# Mutations in a nanobody designed against NlpE

The target is the copper resistance protein NlpE from Bizionia arctica.

Target sequence, possibly one domain of the protein: MLIGILFISCDKNDDEPSDCGCNSETNYTITETDSLIGKIYYRSQNSTYNNLYSIIYKEVQYSNSSTFMIVCNEDFLNNEFEDIKNSGESVEVKFSGDLKSICEKPNGPADISYYRIILTSIERL

Starting nanobody, numbered sequentially along the chain: EVQLVESGGGVVQPGGSLRLSCAASGSITSNNTRAWYRQAPGKQRELVALITSEGNIESADSVKGRFTISRVNAKDTVYLQMNSLRPEDTALYYCYMVLRRGFRATDYWGQGTLVTVSS

The two are predicted to dock like this:
């Protein structure tokens, strides 16, 4: 008697999360009660992830290291940050969101970490 | 808390070699980047070489081909092999660590070890 294991190949890969990027699994969740403060700026340089908003987070204010969180859901900003888009300035924000793995690390210092973020709250300070 | 202790500095003639060591102690996660910085009198502190937890290496152009960074994770120790030393390599050499816990990072610095390249 042959017991065949029927492997039904279902093609549902269009809906599966990617290994990295905005559609990937959440690595870390930042909640509003975490009360994290970062600086939001607009990436206008000719490099990977240009023309996107990013939040720079430092665990200690004057550390050499930092974490860059490149925003996925920019519609969430509701045009409240258009003023910094061309100025090159940054502003402090209180924020929360879901951190995702980056697919391709930009060229830069190795003491900078990169993530994608899907924002769940943001408040200009 | 993490502490970094450098050793191996000294006085050497041009063309000579030195090997710097930096031992880390304390609560150290596997996701850490180690580096050597140096500061000559009257100059800003500059990166010499770094090595990530994945083994990726960056070195300053001025030391490429002469200095080699390496690490032994079982000893929480990083090394800088310095060959073909020049008088302009004279500086206080600092070891440095970025310790990462998820998206959060903490910096640690050693106190420095002096390297003098002089005839």
């Amino acid at each position: 008697m042959l017991i065949g294991i029927l492997f039904i190949s279902c093609d549902k890969n269009d809906d599966e999360p990617s290994d990295c990027g905005c559609n990937s699994e959440t690595n870390y969740t930042i909640t509003e009660t975490d009360s994290l403060i970062g600086k939001i700026y607009y990436r206008s340089q000719n490099s990977t992830y240009n023309n996107l908003y990013s939040i720079i987070y430092k665990e200690v204010q004057y550390s050499n290291s930092s974490t860059f969180m490149i925003v996925c859901n920019e519609d969430f900003l509701n045009n409240e940050f258009e003023d910094i888009k061309n100025s090159g300035e940054s502003v402090e924000v209180k924020f929360s969101g879901d951190l995702k793995s980056i697919c391709e690390k930009p060229n830069g210092p190795a003491d900078i970490s990169y993530y994608r973020i899907i924002l769940t709250s943001i408040e200009r300070l | 808390e993490v502490q970094l202790v450098e050793s191996g500095g000294g006085v050497v003639q041009p063309g000579g070699s030195l090997r710097l060591s930096c031992a880390a102690s304390g609560s150290i996660t596997s996701n850490n980047t180690r580096a050597w910085y140096r500061q000559a009198p009257g100059k800003q502190r500059e990166l010499v070489a770094l090595i990530t937890s994945e083994g990726n290496i960056e070195s300053a152009d001025s030391v490429k081909g002469r200095f080699t960074i390496s690490r032994v994770n079982a000893k929480d120790t990083v090394y800088l092999q310095m060959n073909s030393l020049r008088p302009e390599d004279t500086a206080l050499y600092y070891c440095y660590m970025v310790l990462r816990r998820g998206f959060r990072a903490t910096d640690y610095w050693g106190q420095g070890t002096l390297v003098t390249v002089s005839s």

All structures here are computed, and the effects on binding are estimates drawn from them, untested by experiment.

## Gly102Trp + Asp107Ser

Both mutations lie in the nanobody's CDR3 loop. Gly102 grazes target Tyr28 and Tyr115, while Asp107 rests against target Ser63 and Asn64 and hydrogen-bonds to Asn64 and Ser65. Predicted binding is far weaker, and the starting design remains the incumbent. The mutant has no reliable pose; serine may be too short to keep aspartate's bonds, or tryptophan too bulky.

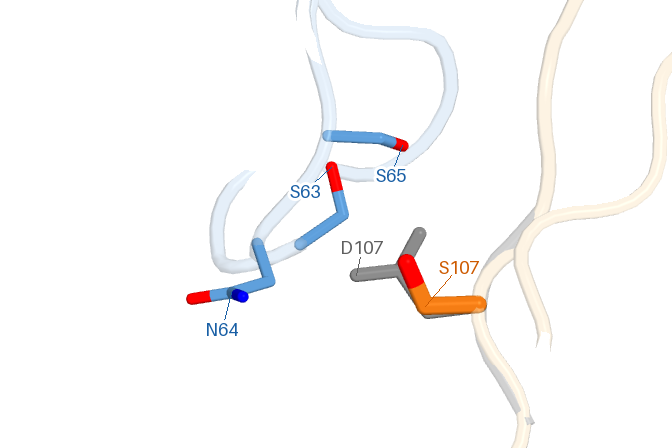
Asp107Ser is overlaid on the incumbent's pose, with the old side chain gray, the new one orange, and target Ser63, Asn64 and Ser65 blue. In every panel, a dashed line is a polar contact in that particular model; the text follows the consensus of the predictions, so the two can differ.

## Leu50Asn

Leu50, in CDR2, packs against target Ala110. Replacing it with asparagine is predicted to improve binding, and this mutant becomes the incumbent. Asn50 scarcely reaches that alanine, so the contacts do not explain the gain.

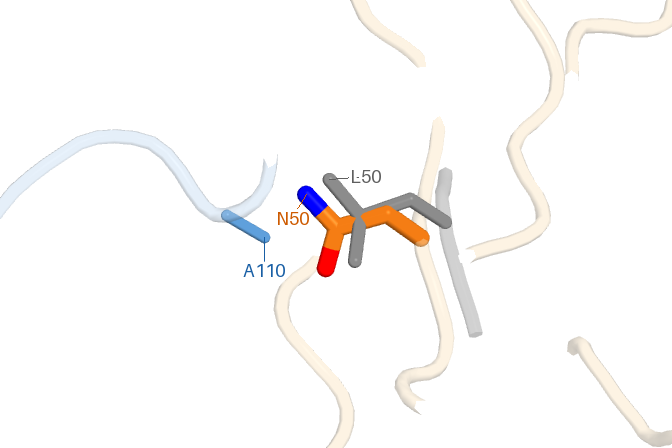
Leu50Asn appears beside target Ala110.

## Ala105Lys + Thr106Asp

Opposite charges replace neighboring CDR3 residues that only brush target Glu59 and Ser65. The result is a large predicted loss, and the pair is discarded. No dependable pose emerges. Aspartate might be repelled by the target's glutamate, or lysine might not fit.

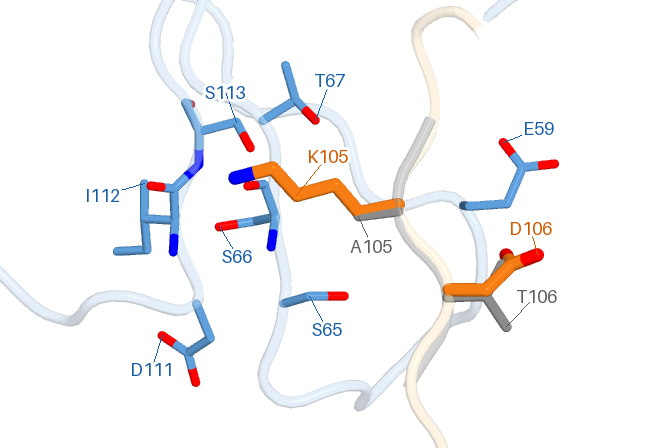
Ala105Lys + Thr106Asp is overlaid on the incumbent's pose near target Glu59, Ser65 and Asp111.

## Gly102Arg + Asp107Asn

In the incumbent, the Gly102 backbone hydrogen-bonds to target Tyr115, and Asp107 engages the target loop from Ser63 to Ser65. The mutant comes out far behind in the prediction and cannot be placed with confidence. Asparagine keeps aspartate's size without its charge, which may weaken bonds to the loop's backbone, although arginine alone could be responsible.

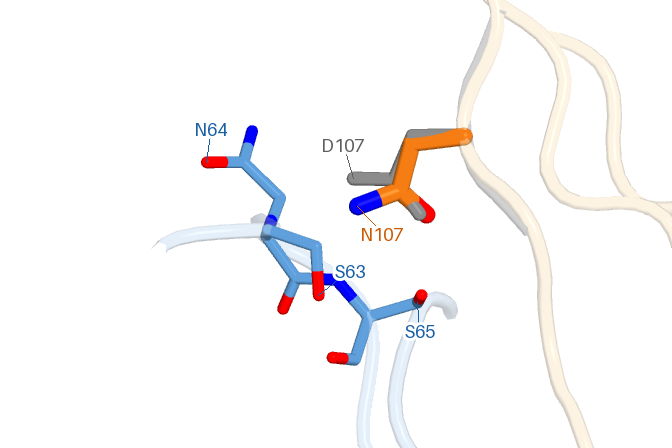
Asp107Asn is superimposed on the incumbent's pose beside target Ser63, Asn64 and Ser65.

## Gly102Arg + Phe103Ile

Next to Gly102 and its bond to target Tyr115, the nanobody's Phe103 nestles among target Tyr28, Ile30, Leu36, Tyr57, Met69, Leu99 and Tyr115. Changing both is predicted to impair binding severely, leaving no trustworthy pose. Isoleucine probably fills this hydrophobic pocket less well than a flat aromatic ring, but its effect cannot be separated from arginine's.

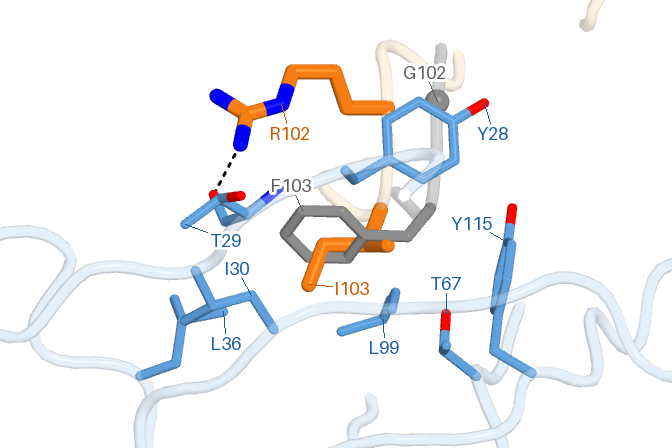
Gly102Arg + Phe103Ile is shown with target Tyr28, Ile30, Leu36, Leu99 and Tyr115.

## Thr52Tyr + Arg104Tyr

Thr52 in CDR2 lightly touches target Ala110; Arg104 in CDR3 forms a salt bridge with target Glu59 and a hydrogen bond with target Tyr57. The tyrosines are predicted to be strongly deleterious. The complex is uncertain, but tyrosine cannot supply arginine's positive charge, making the lost salt bridge a plausible contributor.

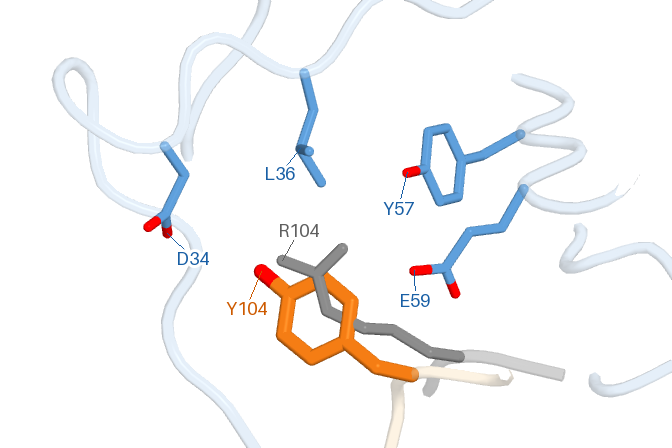
Arg104Tyr is drawn with target Asp34, Leu36, Tyr57 and Glu59.

## Val98Glu + Asp107Tyr

Within CDR3, Val98 lies against target Ser65 and Asp111, and Asp107 bonds to target Asn64 and Ser65. Predicted binding is much weaker, with no convincing placement of the nanobody. Glutamate would bring a negative charge near the target's aspartate, while tyrosine could disrupt the loop hydrogen bonds.

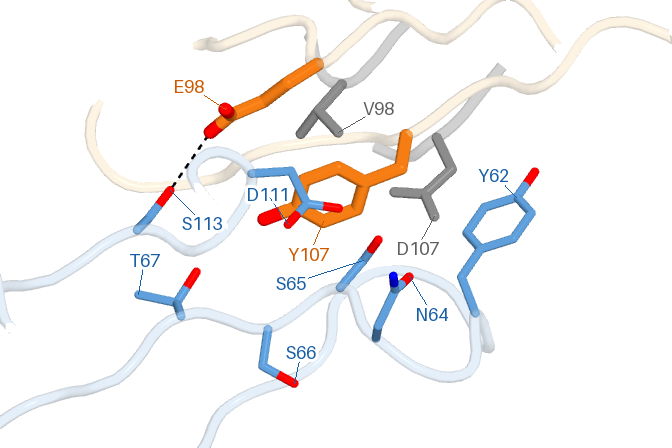
Val98Glu + Asp107Tyr appears with target Tyr62, Asn64, Ser65 and Asp111.

## Glu58Leu

The nanobody's Glu58, in CDR2, makes glancing contact with target Gly108 and Ala110. Leucine brings a predicted loss and is not kept. It finds no stable partner, so the mutation may simply exchange a well-solvated charge for exposed hydrophobic surface.

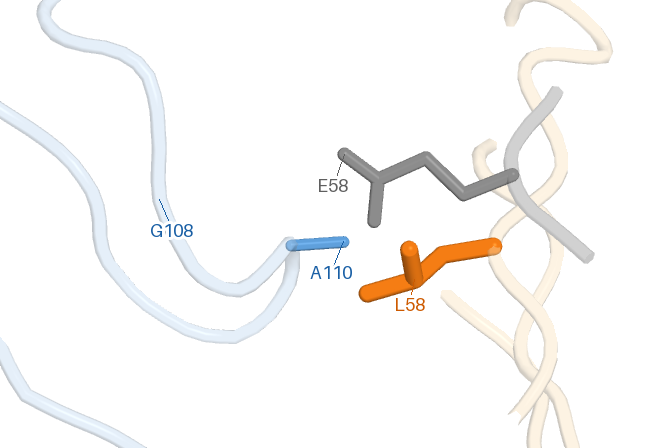
Glu58Leu is shown near target Gly108 and Ala110.

## Gly102Asp + Thr106Asn

Gly102 bonds through its backbone to target Tyr115, whereas Thr106 only skims target Glu59 and Ser65. This mutant falls far behind the incumbent in the prediction. Asp102 contacts and hydrogen-bonds to target Tyr28, and the pose shifts. The nanobody gains contacts with target Tyr62 and Ala110, but its Tyr96 leaves target Asn64 and its Val98 leaves target Ser65 and Asp111. The new interactions apparently fail to repay those lost.

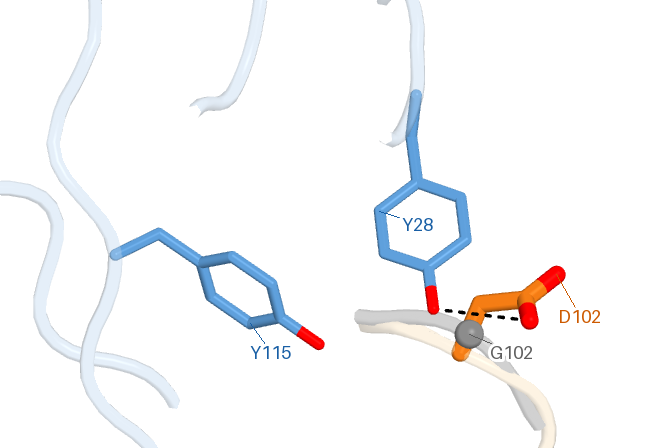
Gly102Asp is drawn beside target Tyr28 and Tyr115.

## Glu58Leu + Val98Tyr

Glu58 sits at the fringe of target Gly108 and Ala110, and Val98 meets target Ser65 and Asp111. The predicted loss is large, and no credible pose results. Since Glu58Leu alone costs less, tyrosine probably adds to the damage, perhaps by crowding a space suited to valine.

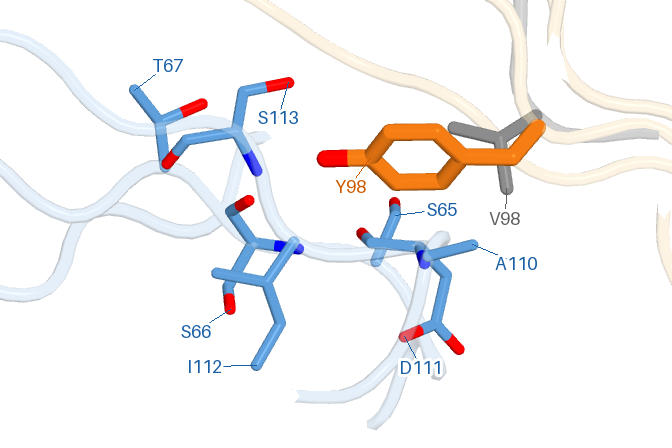
Val98Tyr is overlaid on the incumbent's pose near target Ser65, Thr67, Asp111 and Ser113.

## Arg100Leu + Ala105Gln

In CDR3, Arg100 hydrogen-bonds to target Ser113 and the backbone of target Ala110, while Ala105 hardly reaches target Glu59 and Ser65. The mutant comes out ahead in the prediction, and both mutations join Leu50Asn in the incumbent.

Leu100 packs against target Asp111. Gln105 hydrogen-bonds to target Thr67 and to the target backbone at Tyr57 and Glu59, suggesting that its longer, neutral amide side chain satisfies polar groups beyond alanine's reach. The pose shifts, bringing framework Tyr37 onto target Tyr62 and CDR2 Glu54 onto target Ala110, while some contacts disappear, including the bond from Arg104 to target Tyr57. This comparison credits neither mutation individually.

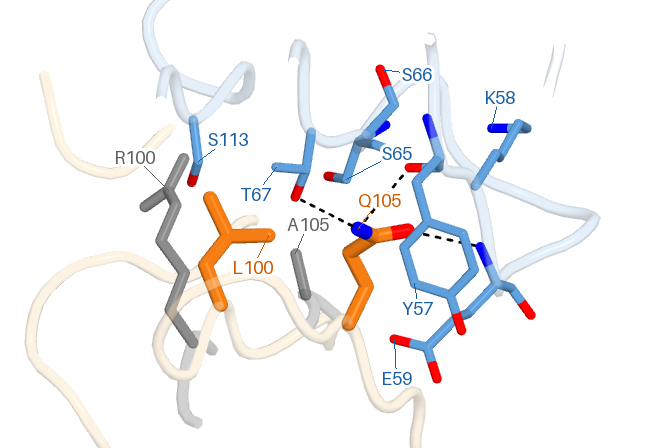
Arg100Leu + Ala105Gln is shown with target Tyr57, Glu59, Ser65, Thr67 and Ser113.

## Glu54Ser + Tyr96Asn

Glu54 now leans on target Ala110, and Tyr96 in CDR3 on target Tyr62. With both side chains shortened, predicted binding is stronger, and the pair is carried forward. Asn96 hydrogen-bonds to target Tyr62. Ser54 only grazes target Asp111, but the nanobody's Thr33 and Ser53 gain hydrogen bonds to that aspartate. Removing a nearby negative charge may allow this approach, although either mutation could account for the gain.

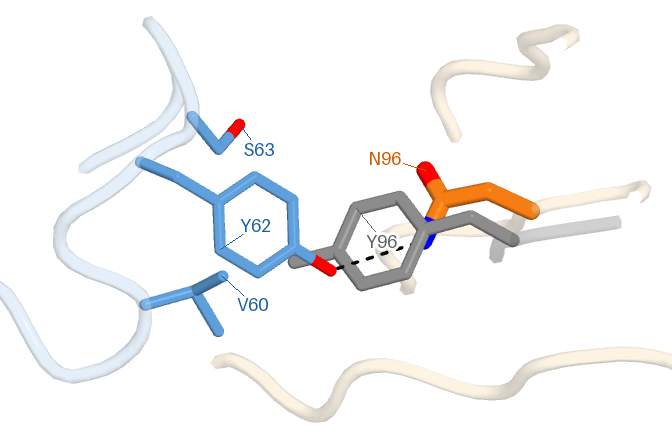
Tyr96Asn appears beside target Val60, Tyr62 and Ser63.

## Leu100Arg

This reversion replaces a leucine that contacts target Ser65, Asp111, Ile112 and Ser113. It is predicted to impair binding greatly, so leucine stays. Arg100 hydrogen-bonds to target Ser66, Thr67, Asp111 and Ser113, yet the nanobody's Thr33 and Ser53 lose their bonds to target Asp111. The single mutation isolates a preference for leucine in this background. Burying arginine's charge and disturbing neighboring contacts probably cost more than its bonds return.

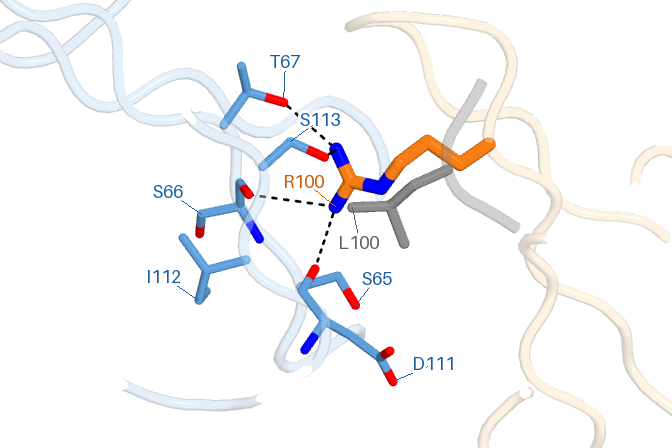
Leu100Arg is drawn among target Ser65, Ser66, Thr67, Asp111, Ile112 and Ser113.

## Asn96Tyr + Gln105Ser

Asn96 hydrogen-bonds to target Tyr62, and Gln105 to target Tyr57, Glu59 and Thr67. Their replacement is predicted to be highly deleterious, and the incumbent stands. Tyr96 trades the hydrogen bond for packing, Ser105 keeps only a bond from its own backbone to target Glu59, and the nanobody's Ser53 releases target Asp111. Serine seems too short to sustain glutamine's network, though tyrosine may share the blame.

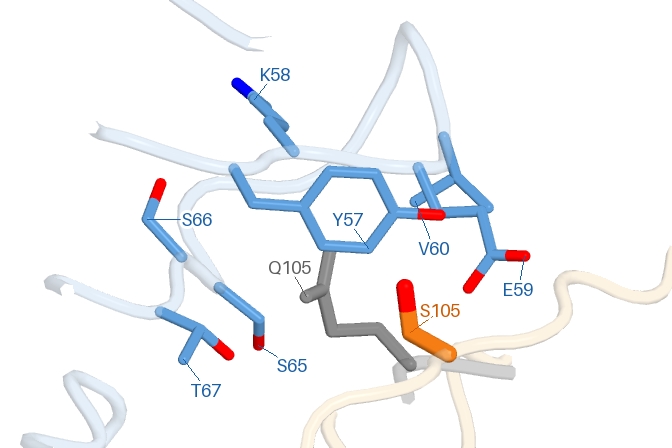
Gln105Ser is shown with target Tyr57, Glu59, Ser66 and Thr67.

## Leu100Arg + Gln105Ser

Leu100 fits between target Ser65 and the target stretch from Asp111 to Ser113, while Gln105 bridges target Tyr57, Glu59 and Thr67. Mutating both gives a large predicted loss. Arg100 bonds to target Ser65, Ser66, Thr67 and Ser113, and Ser105 to target Glu59 and Ser65, but the nanobody's Thr33 and Ser53 again lose target Asp111. Arginine alone already causes a large loss, so serine's share is unresolved.

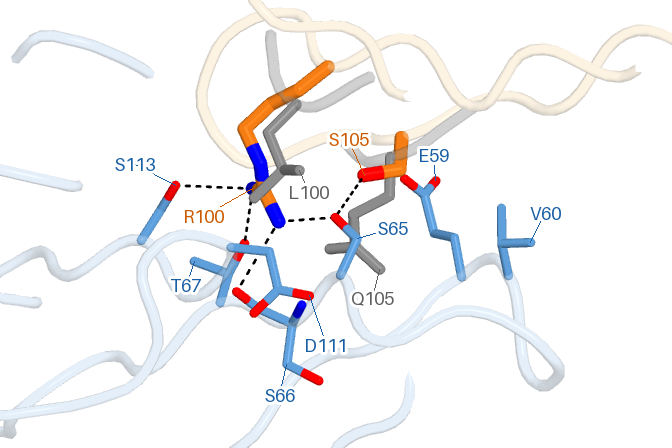
Leu100Arg + Gln105Ser appears with target Glu59, Ser65, Thr67, Asp111 and Ser113.

## Leu50Asn + Glu54Ser + Tyr96Asn + Arg100Leu + Ala105Gln

The best design overall carries these five mutations. Its predicted binding is far stronger than the starting nanobody's, and its interface is modeled with confidence.

Final sequence: EVQLVESGGGVVQPGGSLRLSCAASGSITSNNTRAWYRQAPGKQRELVANITSSGNIESADSVKGRFTISRVNAKDTVYLQMNSLRPEDTALYYCNMVLLRGFRQTDYWGQGTLVTVSS

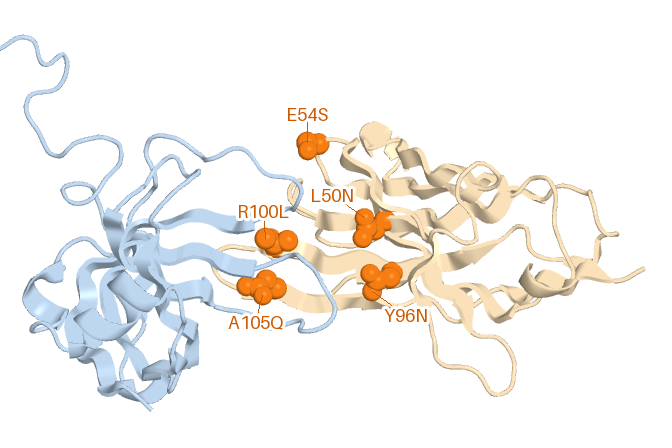
The whole final complex shows the target in pale blue and the nanobody in pale orange, with mutated side chains as orange spheres.

The predictions favor an interface carried by the nanobody's CDR3. Aromatic Phe103 fills the target's hydrophobic pocket, Gly102 presents its backbone to target Ser113 and Tyr115, and positively charged Arg104 pairs with target Glu59. Compact Val98 now meets target Val60 and Ser63, and Asp107 bonds to target Tyr62. Every mutant altering these nanobody positions fares far worse in the prediction, although none changes one alone.

Around this core, the models favor hydrophobic leucine at nanobody position 100, a long neutral amide at 105, a shorter amide at 96, and small polar residues at 50 and 54; the evidence for 54, 96 and 105 comes only from paired mutations. The nanobody's Thr33 and Ser53 supply hydrogen bonds to target Asp111, while aromatic framework residues Tyr37 and Trp109 rest against target Tyr62.

The predictions argue against arginine at nanobody position 100 and leucine at 58, where the final glutamate bonds to target Asn64. More tentatively, they disfavor adding a side chain at 102, bulk at 98, or negative charge beside target Asp111. New hydrogen bonds at a mutated site are a poor guide when they come at the expense of contacts elsewhere.